A loop phenylalanine stands out among the prolines, leucines and serines at one site on the target, a soluble ligand binding domain-containing protein from Geoalkalibacter. Every structure and outcome described here is computed, and none comes from a laboratory measurement.

Target sequence: MNARQGVLLLIGTILTFLLLNQGRLLFSVQELPAPAPAPSSQIIVEIAAGVPRPGIYQFSDGLLWPAVISLTDLDCVRSAQQSSFPDASVANGQRLAFSCNSLNKLEVETSWMSAAHRMALGVSLHPDRMSLDDWQALPGIGPRLAERIEQDRQLNGDFERIDRLRRVKGIGAGRISQWRKFFLK

Starting binder: QVQLQESGGGLVQAGGSLRLSCTVSGRTSSTHVMGWFRQAAGKGREFVAAMYWNINYTYHTDSVKGRFTISKDSAKNTMYLQMNSLKPEDTAVYYCAHQSLLYNPRDEEYYDNWGQGTQVTVSS

Predicted starting complex, target first:
């Protein structure tokens, strides 16, 4: 099963939950069901490589790195020493890619799920975990504004919270209010 | 259903050693967690050690680090707890436990299958 099939299955399950039980498509006409909030006890992680079924996974909160690594099908993992594994919790919205390097040692590449995926799955965004493409997933942000946001972060430091984006030319209270529902405080 | 059977308990003098075994039968995923817990008379059950079955990753409570070693024999579907340098405070009923999901190995609430227990008594 490839990553696209895993993502489709996961998205299908979420959409079925949101649509309730109609035999017909609900998205076209009527009041759409509200998206289920991301449960505070669950985390969503994208595993892009190193597992039999790459895709998006949903876990209970408190998931440890060894639990995620145990899902891999990599030869270097089965013989690896415990000291080569991270000993921390996996973060909500992380994107992970596992591989074996030329020394047959586990390598873990970490990044964040795209903002489009996080928004669709109810995972809160963070202004310091956004690529240029991620910013453009928000309404009203084109390439030039996205570049201005990232340039500001490079020059003036992390935003920490969405309200700090007011320091960027072209971003006022109205835009921040429009975007706040996608971000935590 | 997963069934667990402990063996290897007994009476030993302080400083001695014992090896506990836990044989697993029934349907298990290759990606599961096995643990050892213990309960001294009049006390609550406490975490001792745990392991992820398909990787070399183990946990030990601080009071047993360096003295107890959790291990497995996959061919026999058996988990072990090698207990060295035993102390009277190690006296307890030892339980093996299994969780089908990959939750926190130290938290007994996530374990859904338990053995019957085996008594370990360490005399001074």
């Amino acid at each position: 099963m490839n990553a696209r099939q895993g993502v489709l299955l996961l998205i299908g399950t979420i959409l079925t939950f949101l649509l309730l039980n109609q035999g017909r498509l609900l998205f076209s006409v009527q009041e759409l069901p509200a998206p289920a909030p991301a449960p505070s006890s669950q985390i969503i992680v994208e595993i892009a490589a190193g597992v039999p079924r790459p895709g998006i996974y949903q876990f209970s909160d408190g998931l440890l790195w060894p639990a995620v690594i145990s899902l891999t099908d990599l030869d270097c993992v089965r013989s690896a020493q415990q000291s080569s594994f991270p000993d921390a919790s996996v973060a909500n919205g992380q994107r992970l890619a596992f591989s074996c390097n030329s020394l047959n040692k586990l390598e873990v590449e970490t990044s964040w799920m795209s903002a489009a995926h996080r928004m669709a799955l109810g995972v809160s965004l963070h202004p310091d975990r956004m690529s240029l493409d991620d910013w453009q997933a928000l309404p009203g942000i084109g390439p030039r504004l996205a570049e201005r946001i990232e340039q500001d972060r490079q020059l003036n430091g992390d935003f920490e919270r969405i309200d700090r984006l007011r320091r960027v030319k072209g971003i006022g209270a109205g835009r921040i209010s429009q975007w706040r529902k996608f971000f935590l405080k | 259903q997963v069934q667990l059977q402990e063996s290897g308990g007994g009476l030993v003098q302080a400083g001695g050693s014992l090896r506990l075994s836990c044989t697993v039968s029934g349907r298990t995923s290759s990606t599961h967690v096995m643990g050892w817990f213990r309960q001294a008379a009049g006390k609550g059950r406490e975490f001792v050690a745990a392991m992820y079955w398909n990787i070399n990753y183990t946990y030990h409570t601080d009071s047993v680090k360096g003295r107890f070693t959790i291990s497995k024999d996959s061919a026999k579907n058996t988990m072990y707890l090698q207990m060295n340098s035993l102390k009277p405070e190690d006296t307890a009923v030892y339980y093996c436990a299994h969780q089908s999901l990959l939750y926190n190995p130290r938290d007994e609430e996530y374990y859904d299958n338990w053995g019957q227990g085996t008594q370990v008594t360490v005399s001074s």

The binder is a 124-residue nanobody, numbered sequentially rather than by an antibody scheme, and it begins without a reliable pose on the target. Each design mutates the parent sequence, meaning the best binder so far.

## Tyr59Arg

What does Tyr59Arg do in CDR2, where the tyrosine has no established contacts? The design ranks lower. It too lacks a reliable pose, so contacts cannot explain why.

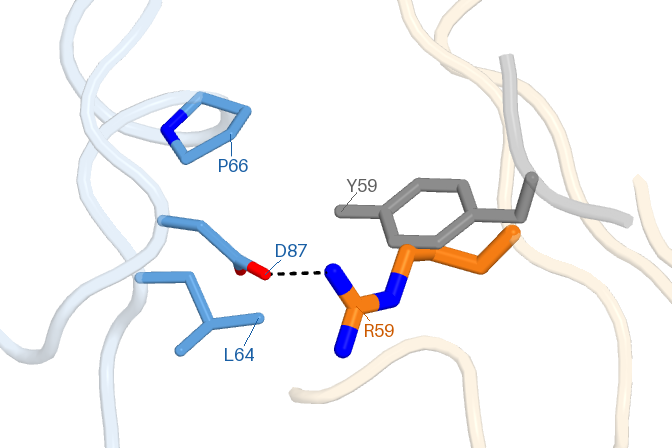
Tyr59Arg, old side chain gray and new orange, with target Leu64, Pro66 and Asp87 in blue. Each close-up shows one of several predicted models, with close polar atoms joined by dashes; only those that persist from model to model count as bonds in the text.

## Asn104Asp

Asn104 in CDR3 also has no established partner, so how does Asn104Asp fare? It ranks higher and becomes the parent sequence. The binder now adopts a defined pose, with Asp104 against target Leu64, though that contact does not explain the preference for an acid.

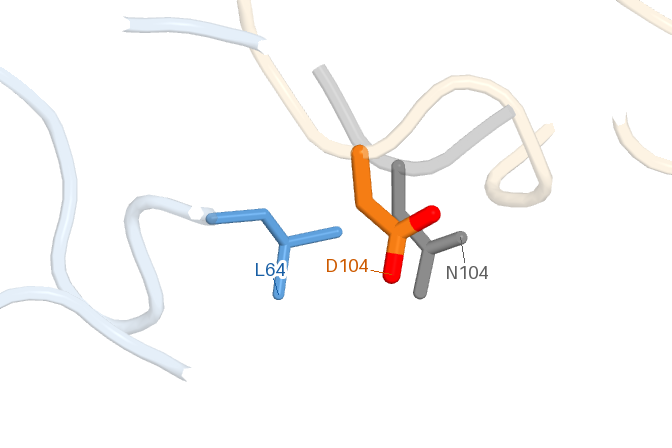
Asn104Asp with target Leu64.

## Tyr52Asn and Tyr59His

In CDR2, Tyr52 rests on target Pro66, Ala67 and Ser70, while Tyr59 grazes target Leu64, Pro66 and Asp87. What follows from Tyr52Asn with Tyr59His? The pair is predicted to be strongly deleterious, and the pose becomes uncertain. Asparagine may cover the target helix poorly, but neither mutation is tested alone.

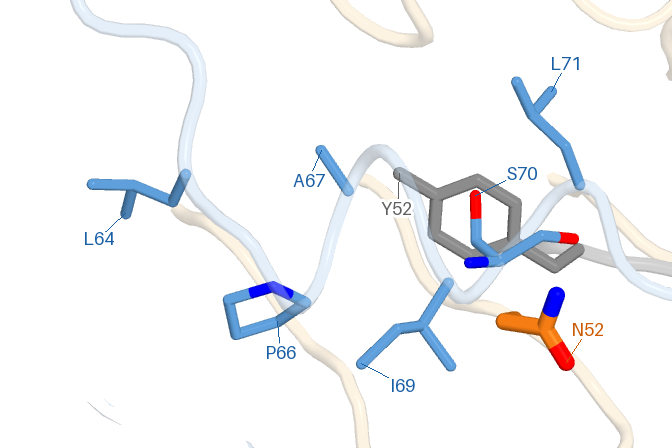
Tyr52Asn with target residues including Pro66, Ala67 and Ser70.

## Asn56Asp

Asn56 in CDR2 hydrogen-bonds to the backbone of target Arg78 and Ala80. How does Asn56Asp compare? It is expected to hurt, and leaves no dependable pose. Aspartate has a similar shape but lacks the amide donor that those bonds probably need.

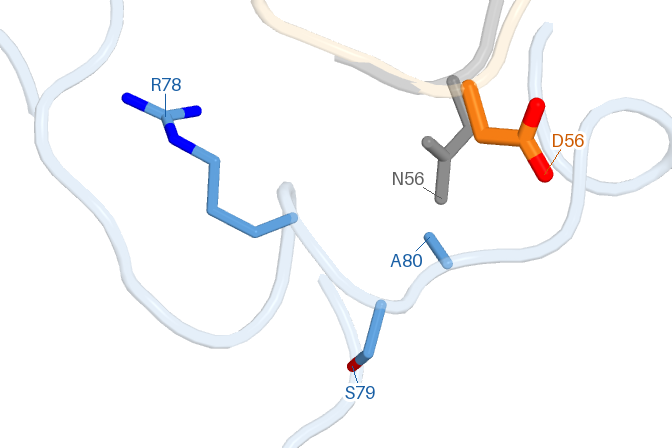
Asn56Asp with target Arg78, Ser79 and Ala80.

## Tyr57Ile

Tyr57 in CDR2 lies against target Pro66, Gln82 and Phe85 and hydrogen-bonds to target Asp87. Where does Tyr57Ile rank? It ranks far lower, and the binder cannot be placed reliably. Isoleucine is hydrophobic, but probably cannot replace a flat ring against proline and phenylalanine.

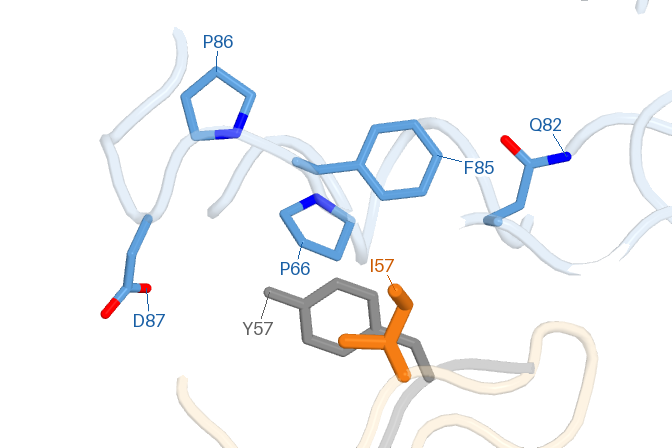
Tyr57Ile with target Pro66, Gln82, Phe85 and Asp87.

## Tyr57Leu

What if Tyr57Leu replaces the same ring beside target Pro66 and Phe85? This is predicted to be very harmful, with no settled pose. Leucine branches farther from the backbone than isoleucine, so the missing ring or hydroxyl is a likelier cause than branching.

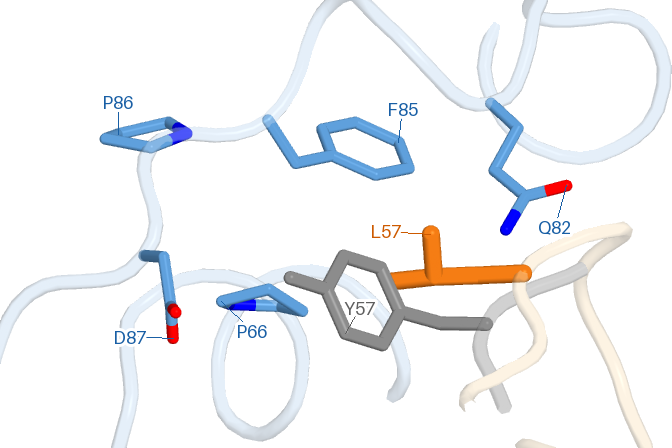
Tyr57Leu with target Pro66, Gln82, Phe85 and Asp87.

## Tyr57Leu and Tyr103Phe

Tyr103 in CDR3 leans on target Ser60. What happens when Tyr103Phe accompanies Tyr57Leu? The design ranks far lower than the parent sequence and has no trustworthy pose. Tyr57Leu alone does likewise, so this says little about Phe103.

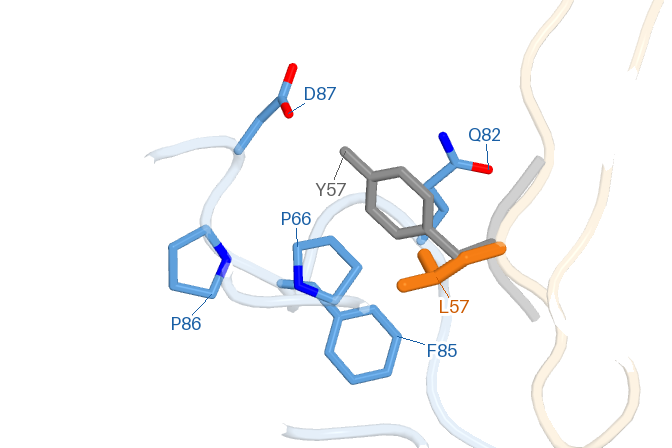
Tyr57Leu, overlaid on the earlier pose, with target Pro66, Gln82 and Phe85.

## Glu109Met

Glu109 in CDR3 makes no lasting target contact. Does Glu109Met matter? It is predicted to be neutral and is not kept. Methionine only brushes target Pro33 and Pro35, apparently too lightly to count.

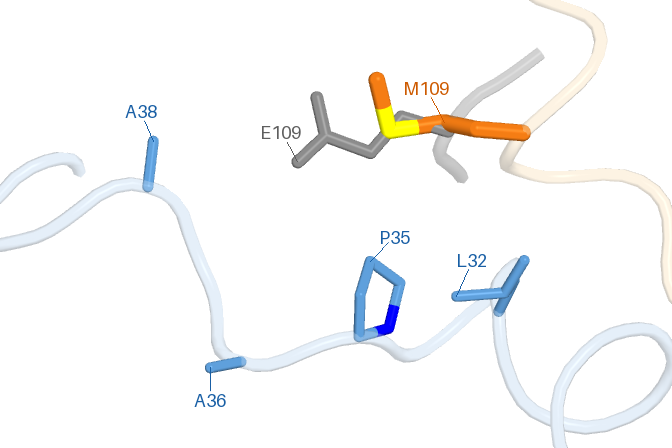
Glu109Met with target Leu32, Pro35, Ala36 and Ala38.

## Tyr57Pro

How does Tyr57Pro do in the tyrosine's place against target Pro66, Gln82 and Phe85? It is expected to hurt greatly, and no clear pose emerges. Like isoleucine and leucine, proline lacks an aromatic face, and it may also distort CDR2.

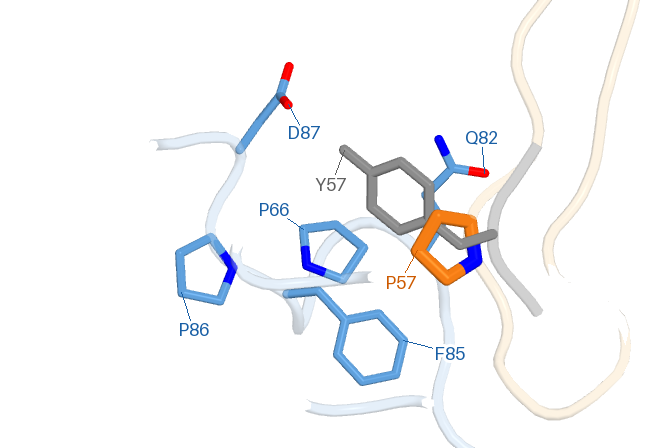
Tyr57Pro, overlaid on the earlier pose, with target Pro66, Gln82 and Phe85.

## Thr31His and Glu109Arg

Thr31 in CDR1 touches target Leu71, while Glu109 has no steady partner. What comes of Thr31His with Glu109Arg? The pair is predicted to be beneficial, and both mutations join the parent sequence.

The pose shifts, with Arg109 lying against target Pro37 and forming a backbone-to-backbone hydrogen bond with target Ala36. His31 makes no lasting contact, and binder Thr58 loses a hydrogen bond to target Gln82. The new CDR3 contacts may outweigh these losses, but neither mutation can be credited alone.

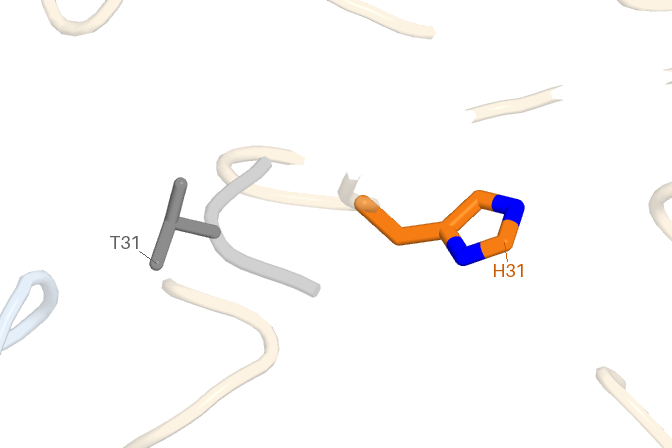
Thr31His, with the old binder overlaid on the new pose and no target residue near enough to draw.

## Tyr59Phe and Asp104Glu

Tyr59 skims target Leu64 and Pro66, and Asp104 sits against that same leucine. Where do Tyr59Phe and Asp104Glu together rank? They rank lower. The binder shifts, and neither new residue holds a steady contact. The missing hydroxyl, the longer acid or both could be responsible.

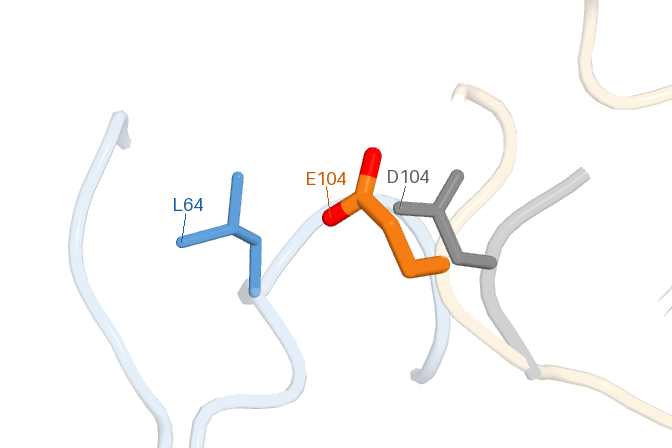
Asp104Glu with target Leu64.

## Thr58Ser

The backbone of Thr58 in CDR2 hydrogen-bonds to target Gln82. What does Thr58Ser change? It is predicted to be harmless, but brings no gain and is not kept. Serine makes the same backbone bond, suggesting that the methyl group is dispensable.

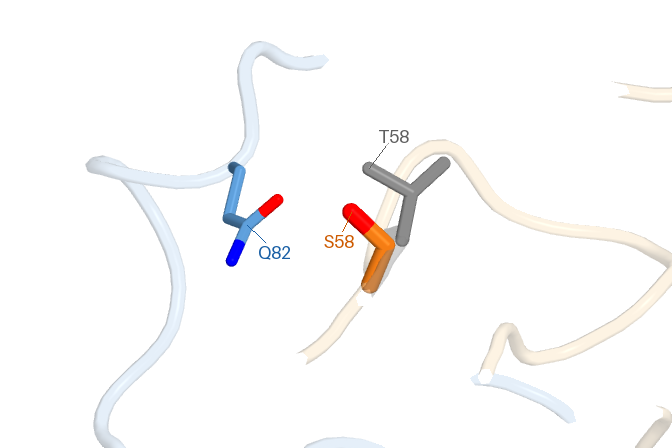
Thr58Ser with target Gln82.

## Thr58His and Arg109Trp

With Thr58 bonded to target Gln82, and Arg109 meeting target Ala36 and Pro37, how do Thr58His and Arg109Trp fare? Together they are expected to hurt. His58 keeps its backbone bond, while Trp109 covers target Ala36, Pro37 and Ala38 without the hydrogen bond to Ala36. The pose shifts and binder Asp104 leaves target Leu64, so the added packing may not repay the losses.

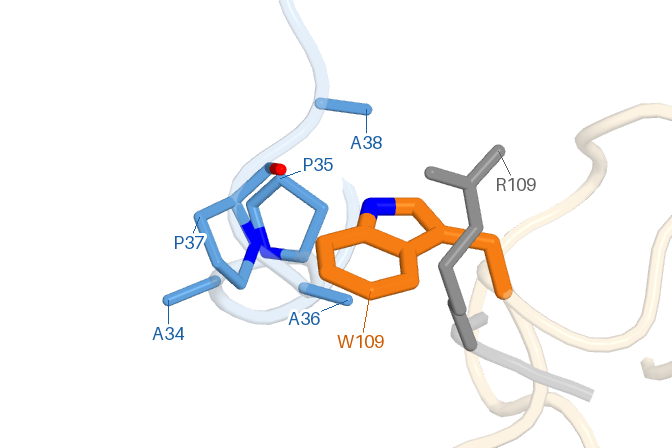
Arg109Trp with target Ala36, Pro37 and Ala38.

## Leu102Phe

Leu102 in CDR3 nestles against target Ala67 and Leu71. What is the effect of Leu102Phe? It is predicted to be deleterious. The ring reaches the same partners and binder Thr58 regains a hydrogen bond to target Gln82, but binder Asp104 loses target Leu64. The extra bulk may displace the neighbouring stretch of CDR3.

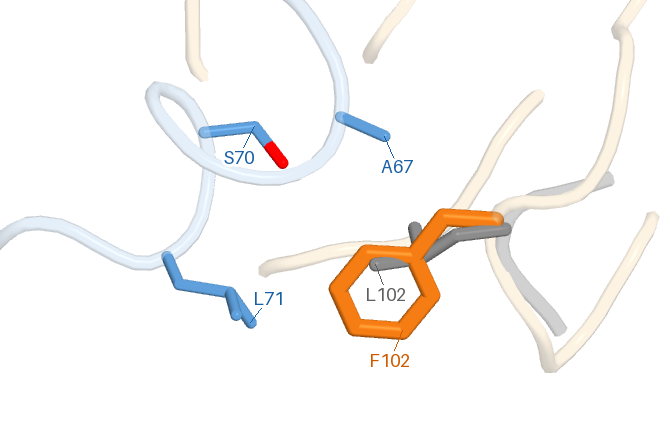
Leu102Phe with target Ala67, Ser70 and Leu71.

## Arg106Met

Arg106 in CDR3 only grazes target Leu64. How does Arg106Met compare? It ranks lower. Methionine finds no steady partner, and binder Asp104 again parts from target Leu64. Arginine's charge may help organize the loop or complement nearby target acids.

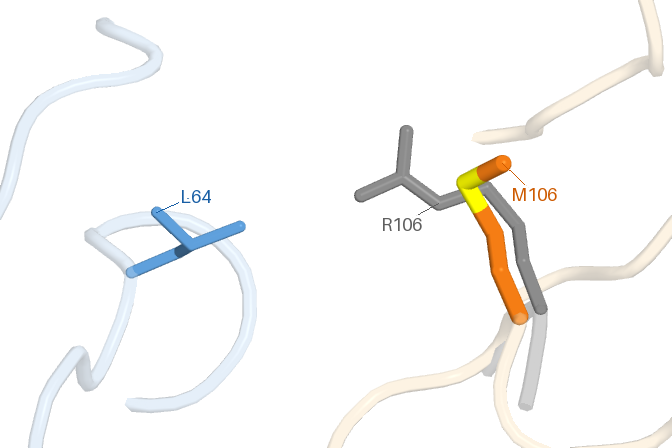
Arg106Met with target Leu64.

## Leu102Ile

What happens when Leu102Ile exchanges the leucine on target Ala67 and Leu71 for its isomer? The mutation is predicted to be very harmful, and the pose is no longer reliable. Taken with the phenylalanine result, this suggests that shape matters here beyond hydrophobicity.

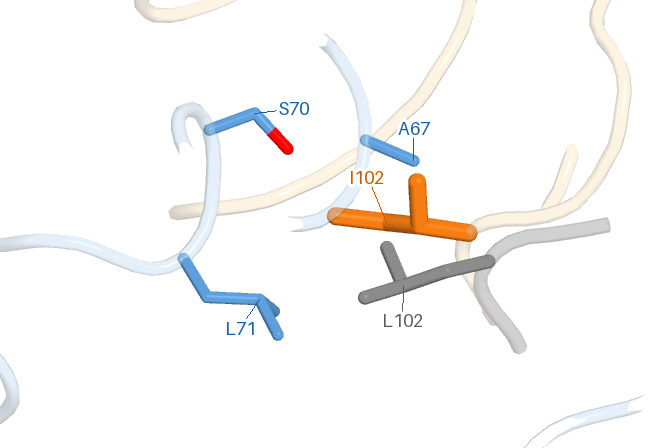
Leu102Ile with target Ala67, Ser70 and Leu71.

## Tyr103Gly

Tyr103 rests against target Ser60. Where does Tyr103Gly rank? It ranks far higher and becomes the parent sequence. Gly103 only brushes target Ser60, Gly62 and Leu63, but the pose shifts. Binder Tyr59 now presses against and hydrogen-bonds to target Asp87, and binder Leu101 meets target Gln42. Removing the ring, or freeing the backbone, probably lets the surrounding residues settle more closely.

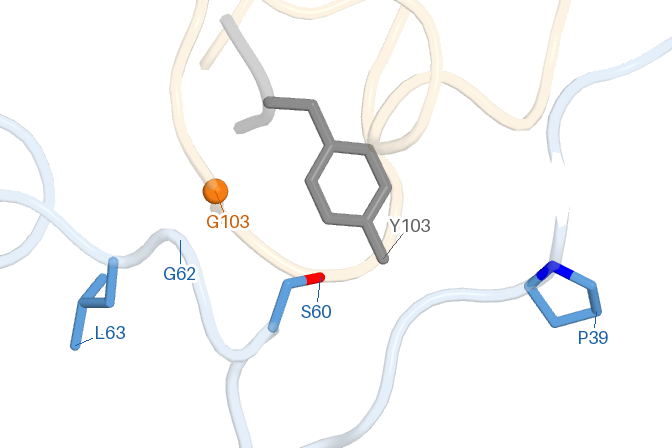
Tyr103Gly with target Pro39, Ser60, Gly62 and Leu63.

## What the target favors

The best design carries Thr31His, Tyr103Gly, Asn104Asp and Glu109Arg. It ranks far higher than the start, and its interface is predicted with moderate confidence.

Final sequence: QVQLQESGGGLVQAGGSLRLSCTVSGRTSSHHVMGWFRQAAGKGREFVAAMYWNINYTYHTDSVKGRFTISKDSAKNTMYLQMNSLKPEDTAVYYCAHQSLLGDPRDERYYDNWGQGTQVTVSS

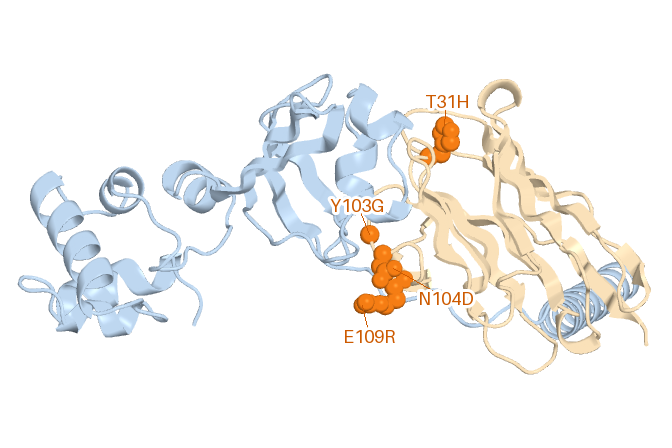
The final complex, target pale blue and binder pale orange, with side chains that differ from the start as orange spheres.

In CDR2, the predictions favor broad side chains around target Pro66. Binder Tyr52, Ile55 and Tyr57 all touch it, and the latter two also meet the target's loop phenylalanine, Phe85. They also favor asparagine over aspartate at binder position 56 and tyrosine at 59, facing target Asp87. Position 58 bonds through its backbone and accepts threonine or serine.

In CDR3, they favor leucine at 102 against target Phe59, Ala67 and Leu71, then glycine at 103 and aspartate at 104. This stretch pairs its backbone with that of target Ser60 and Gly62. Binder Arg106 forms a salt bridge with target Asp87, and binder Tyr110 hydrogen-bonds to target Asp61 and Gly62. The binder's His31 and Arg109 are supported only as a pair.

The predictions argue against aliphatic replacements for binder Tyr57, isoleucine or phenylalanine at 102, and methionine at 106. They favor keeping the close-fitting side chains while avoiding a bulky tyrosine at 103.